# Exploring a minibinder interface with an RlpA-like protein

Target, an RlpA-like double-psi beta-barrel domain-containing protein from Sordariomycetidae: MQFRVATIALLVSAVAGAALPAEAEAGNEARGLIEARANGDITWYNVGLGACGKQNVDTDLIVALNKADFDPHTPNGNPNNNKLCGKKMRVSYNGKSVDVTLRDRCAGCKKGDVDLSPAAFKKLAPLGNGRVKGSWKWL

Starting minibinder, 76 residues: QNNMLYFEIPVTFKGVEQLAEVEYRPGGTFSLRVLDKNGEEAVYQYAADEEVSDDVKDAIEAIKAKAEELKKEREQ

The site consists mostly of target loops: one stretch from Y45 to D58, another from N76 to N81, and A107 and G108 beside the strand residues D104 and R105. The binder meets it mainly with strands 2, 3 and 4. All structures and binding outcomes here are computed predictions, not laboratory measurements.

Each candidate carries substitutions in the binder and is compared with the parent sequence, the best design up to that point. Residues belong to the binder unless marked as the target's.

## Strand 4 and its surroundings

What does Y46S, in strand 4, do to binding?

Result: Predicted binding is greatly reduced. Y46 only grazes target A107, yet with serine the binder has no reliable placement. That contact does not explain the loss; the ring may support the binder's own fold.

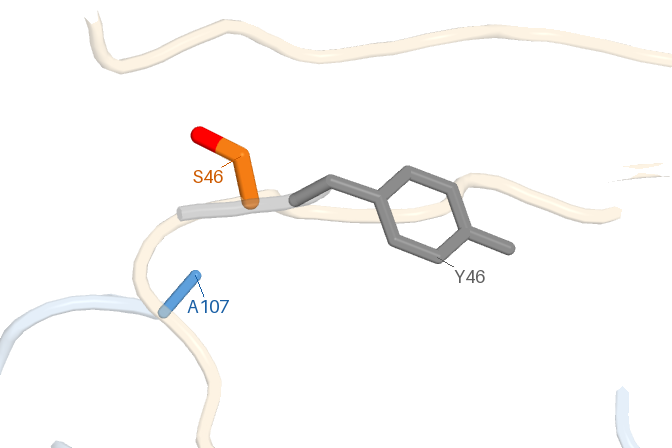
Y46S overlaid on the parent's pose near target A107, with the old side chain gray, the new one orange and the target blue. Here and below, any dashes link polar atoms that lie close in one sampled model; the text follows the consensus of the predictions, so the two can differ.

How do D36T, A42L, Q45I and A47L fare together?

Result: The candidate badly underperforms in silico, and its position is uncertain. In the parent sequence, D36 hydrogen-bonds to target N78, Q45 bonds to target D104 and R105, and the alanines rest against target N78 and A107. Lost polar bonds or added bulk could be responsible.

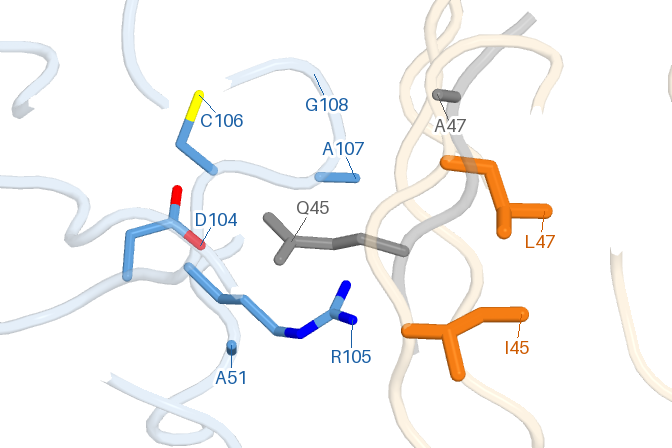
Q45I and A47L overlaid on the parent's pose, near target D104, R105 and A107.

What follows from Q1I, M4T, E41S and V43Q?

Result: By the model, this candidate is far less likely to bind. No dependable complex emerges. Q1 and M4 only skim the target and E41 bonds through its backbone, so suspicion falls on V43Q, which puts a longer, polar group where valine fits against target L49, G50 and A51. Its effect is not isolated.

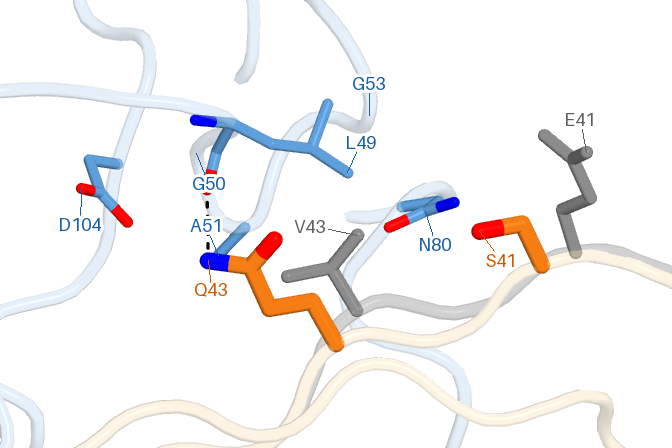
V43Q and E41S with target L49, G50, A51 and N80.

What is the effect of M4F, R25Q, A42S and Y44R?

Result: The set is expected to reduce affinity sharply, and no clear binding mode remains. In the parent sequence, R25 lies against target Y45 and bonds to the target N46 backbone, while Y44 lies against target P79 and bonds to the target G77 backbone. Disturbing both loops at once may be costly.

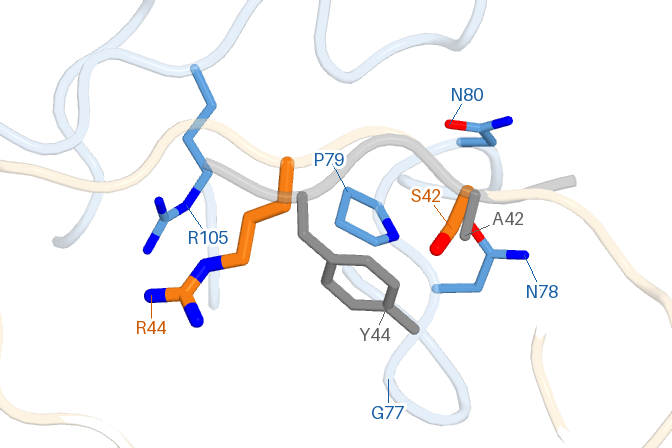
Y44R and A42S overlaid on the parent's pose, near target G77, N78 and P79.

## The sheet across target L49, N78 and R105

What happens when E23D shortens an acidic side chain in strand 2?

Result: Predicted binding is improved, and this becomes the parent sequence. Aspartate gives up glutamate's contact with target G48 but still touches target L49 and bonds to its backbone. S31 gains a bond to that backbone too, and N2 meets target N46. The shorter acid may let the loop settle closer.

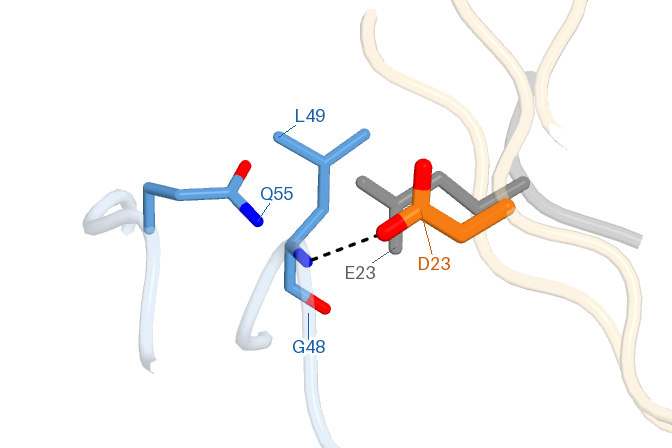
E23D with target G48, L49 and Q55.

How does the strand 4 pair Y44D and Q45K perform?

Result: It underperforms heavily in silico and cannot be placed with confidence. Aspartate lacks the ring that covers target P79. Lysine might seem a match for target D104, but it cannot accept hydrogen bonds as glutamine can. Either substitution could be at fault.

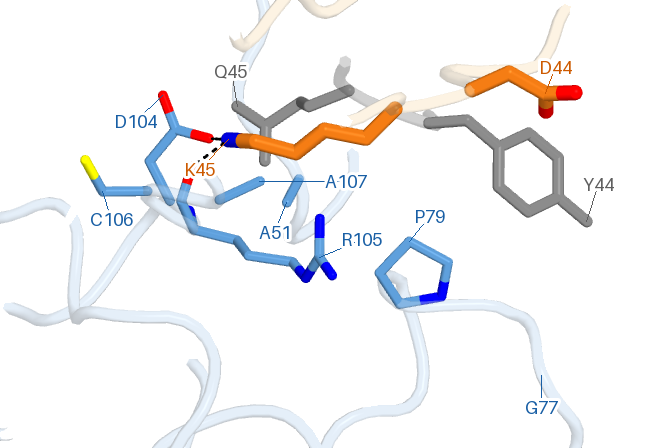
Q45K and Y44D with target P79, D104 and R105.

What about R33E with Q45L?

Result: Predicted binding is strongly reduced, leaving the interface unresolved. R33E reverses the charge of a strand 3 residue lying against target L49. Leucine cannot make glutamine's side-chain bonds to target D104 and the target R105 backbone. Both are plausible causes.

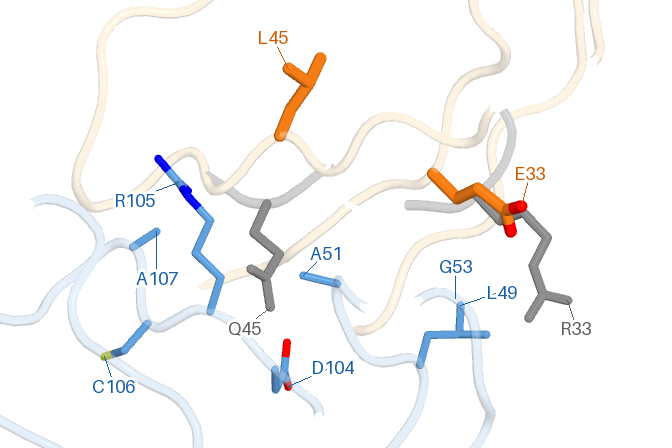
Q45L and R33E overlaid on the parent's pose, near target L49, D104 and R105.

How do S31A and E41P affect binding?

Result: Predicted binding is essentially unchanged, so the parent sequence stays. Alanine loses serine's bond to the target L49 backbone, while proline keeps position 41's bonds to target N78 and N80. These use the binder's backbone, which probably explains why such a different side chain is tolerated.

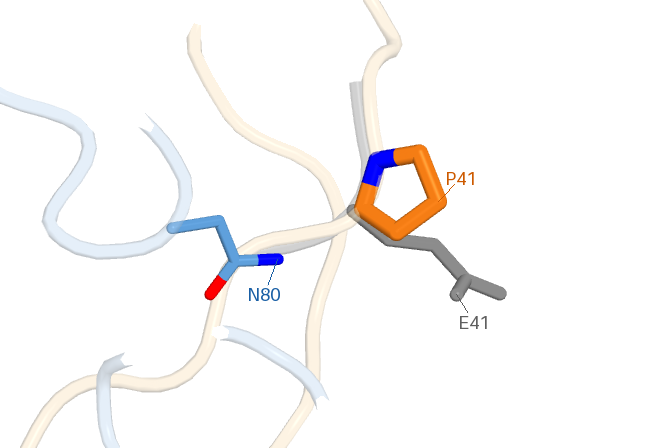
E41P beside target N80.

What comes of D36E, V43A, A47N and E50L?

Result: The candidate is much less likely to bind, by the model, and finds no convincing position. Alanine offers less surface than valine to target L49, G50 and A51, glutamate may overshoot target N78, and asparagine may crowd target A107. These effects cannot be separated.

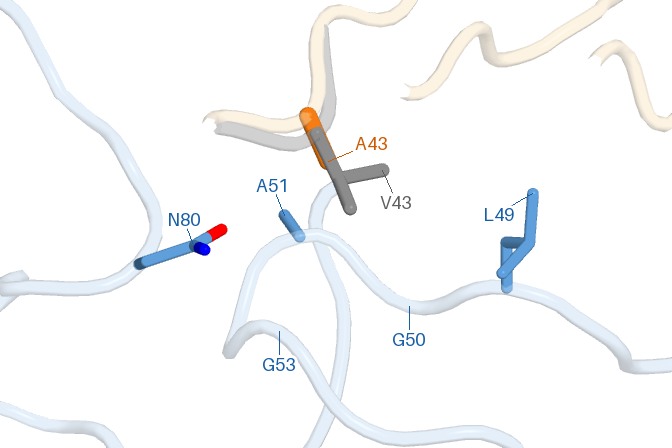
V43A overlaid on the parent's pose, near target L49, G50 and A51.

What does A42L do alone?

Result: It is expected to reduce affinity greatly. A42 sits against target N78, and with leucine the complex is no longer well defined. A large side chain probably holds strand 4 away from this loop.

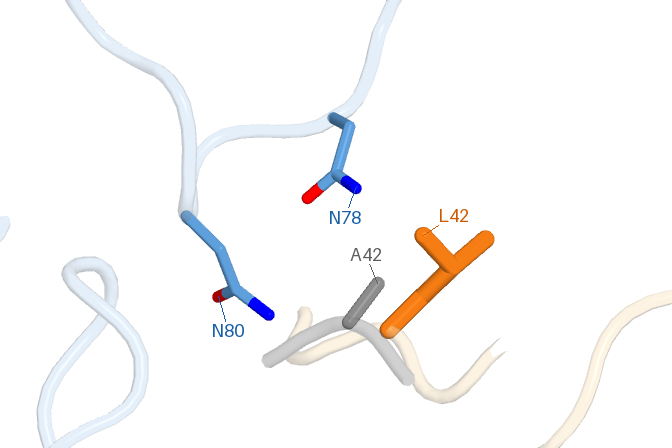
A42L with target N78 and N80.

How do E41D and Q45T, both in strand 4, fare?

Result: The candidate outperforms the parent sequence in silico and replaces it. D41 keeps the backbone bonds to target N78 and N80. T45 loses glutamine's bond to target D104 but bonds to target R105 through both backbone and side chain. Threonine's compact shape and preference for strands may help, though neither substitution is tested alone.

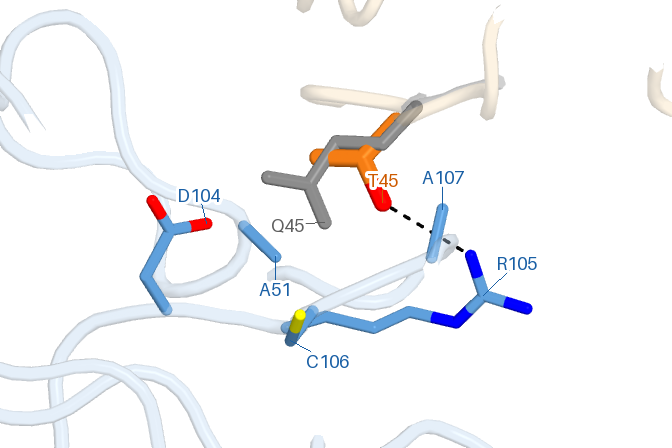
Q45T with target A51, D104 and R105.

## Around the target loop from Y45 to G53

What is the outcome of E21D, R25N, Y46D and E50Q?

Result: Predicted binding is greatly reduced, with no trustworthy arrangement of the chains. The shorter side chains may not reach target L49 and Y45, which E21 and R25 respectively touch. The Y46 ring also goes, as it does in Y46S.

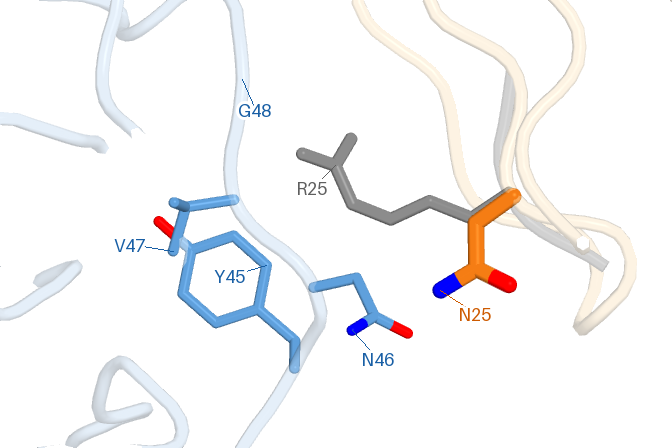
R25N overlaid on the parent's pose, near target Y45 and N46.

What happens with the aromatic substitutions D23F and V43F?

Result: Binding becomes far less likely, by the model, and the docking is uncertain. Phenylalanine cannot reproduce the bond from D23 to the target L49 backbone, and it may be too large for valine's place against target G50 and A51.

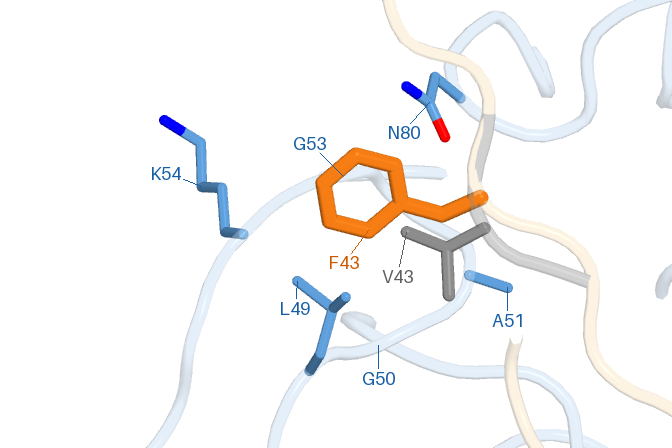
V43F with target L49, G50 and A51.

What do M4Q, L19E, S31A and L32H do together?

Result: They are expected to enhance affinity, and all enter the parent sequence. Q4 keeps methionine's contact with target N46, and its amide adds a bond to the target V47 backbone. A31 trades a hydrogen bond for packing against target L49. E19 makes no lasting target contact, and H32 only brushes target L49.

Elsewhere, R33 gains a bond to the target G53 backbone, T45 meets target A51, and E21 leaves target L49. The Q4 bond may contribute, but the credit belongs to the set.

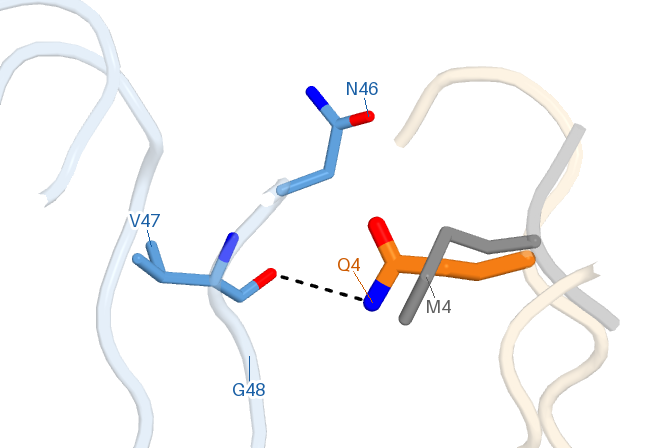
M4Q with target N46, V47 and G48.

## Between the target's N46 and N78 loops

How does a candidate with R25K, A31N, K37R and A42V perform?

Result: It underperforms severely in silico, without a settled interface. Lysine keeps the charge of R25 but lacks the flat guanidinium group that may suit target Y45 and N46. A31N and A42V add bulk beside target L49 and N78, respectively. K37 hardly reaches target N76, making it a less obvious cause.

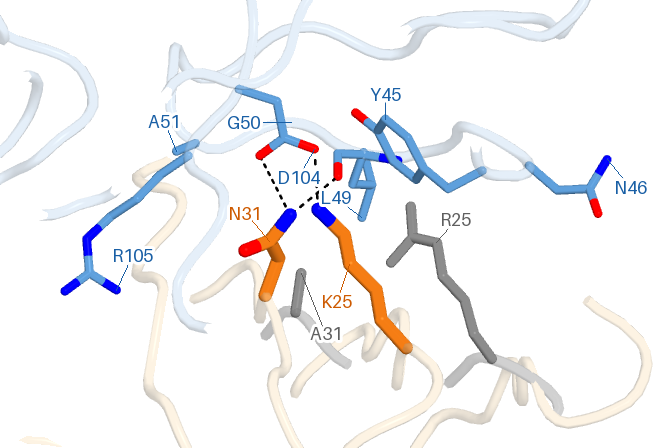
R25K and A31N with target Y45, N46 and L49.

What is the effect of A31L with D41Y?

Result: Predicted binding is sharply reduced, and the binder's placement is unreliable. Leucine may not fit where alanine meets target L49. Position 41 bonds to target N78 and N80 as glutamate, proline or aspartate, but a bulky ring could still interfere.

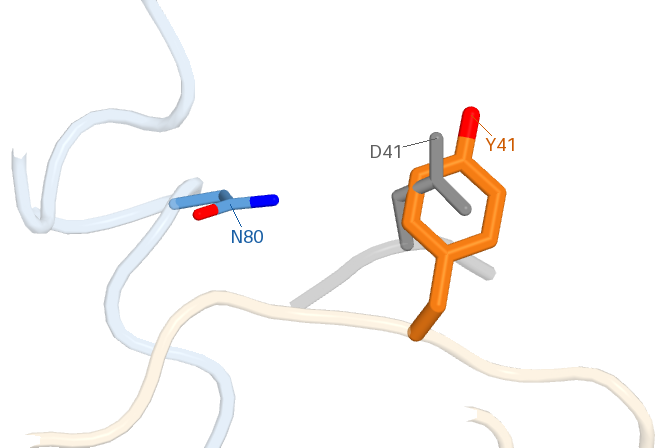
D41Y beside target N80.

What does A42T, in strand 4, do alone?

Result: It is expected to reduce affinity, though less drastically than A42L. Threonine keeps alanine's contact with target N78 and adds a hydrogen bond to it, but D36 loses its own bond to that residue. Even modest extra bulk seems to upset the local fit.

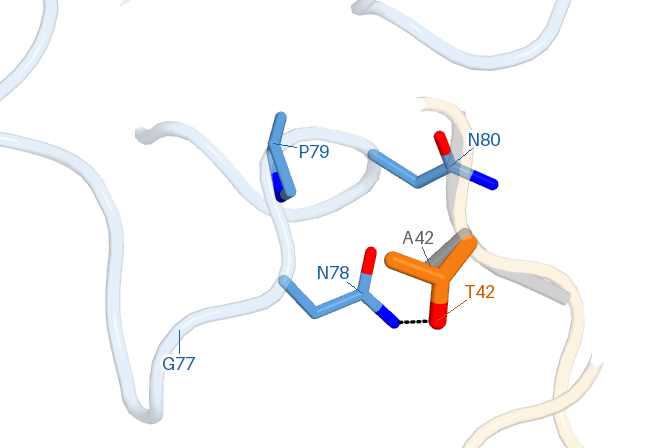
A42T with target N78, P79 and N80.

What follows from Q4R, R25H, A31I and A42L?

Result: By the model, the candidate is much less likely to bind, and no clear complex forms. It replaces the side chains bonding to the target V47 and N46 backbone and enlarges the one against target L49. A42L, already damaging alone, could be enough to explain the loss.

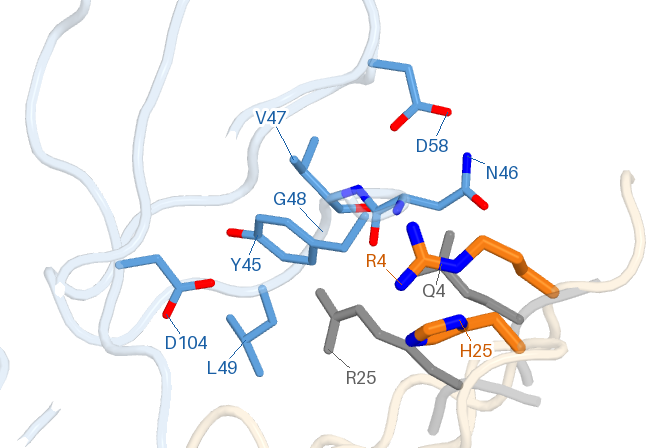
Q4R and R25H overlaid on the parent's pose, near target Y45, N46 and V47.

How does R25Y, in strand 2, fare?

Result: Predicted binding is greatly reduced. Arginine lies against target Y45 and bonds to the target N46 backbone, whereas tyrosine only skims target residues 45 to 49. Q4 and A31 lose their packing, and R33 loses its bond to target G53, suggesting that R25 helps seat the binder along this whole loop.

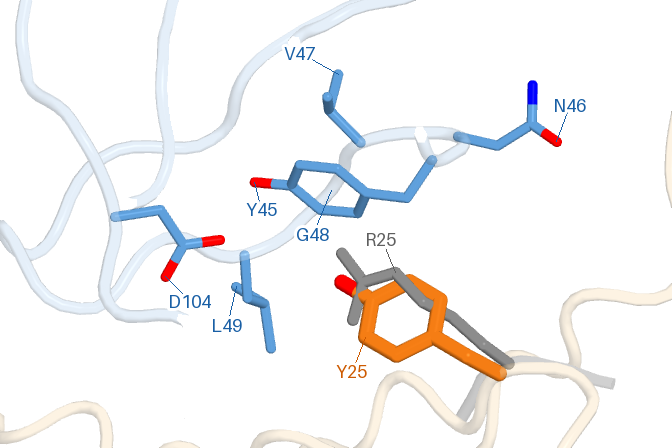
R25Y with target Y45, N46 and L49.

## The whole interface

The best design carries M4Q, L19E, E23D, S31A, L32H, E41D and Q45T. It far outperforms the starting design in silico, and its interface is predicted with confidence.

Final sequence: QNNQLYFEIPVTFKGVEQEAEVDYRPGGTFAHRVLDKNGEDAVYTYAADEEVSDDVKDAIEAIKAKAEELKKEREQ

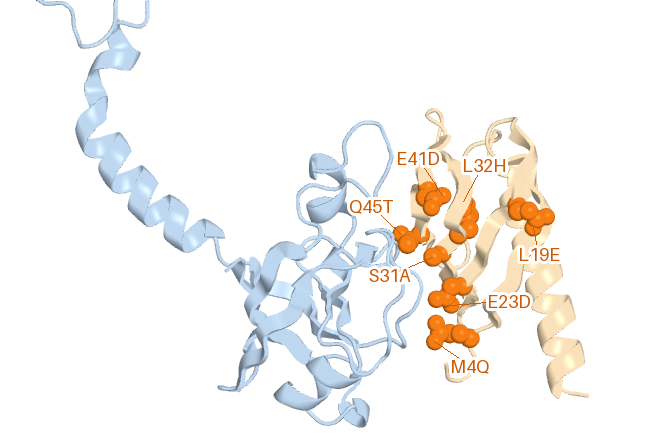
The final complex, with the target pale blue, the binder pale orange and side chains that differ from the start as orange spheres.

Along the target loop from Y45 to G53, the predictions favor polar side chains that reach its backbone: glutamine at binder position 4, a short acid at 23, and arginine at 25 and 33. Single substitutions support the choices at 23 and 25. Position 31, against target L49, appears to need a small residue such as alanine or serine.

Along strand 4, the predictions favor alanine at 42, against target N78, and tyrosine at 46, despite its slight contact. Evidence from combined substitutions also points to valine at 43, tyrosine at 44 against target P79, and a compact polar residue at 45 for target R105, with D36 and A47 retained nearby. Position 41 bonds through its backbone and allows some variety.

The changes to avoid, by these predictions, are replacing R25 or Y46 and enlarging A42. Less certainly, they include adding bulk at 31, resizing V43, and placing a hydrophobic side chain at 45.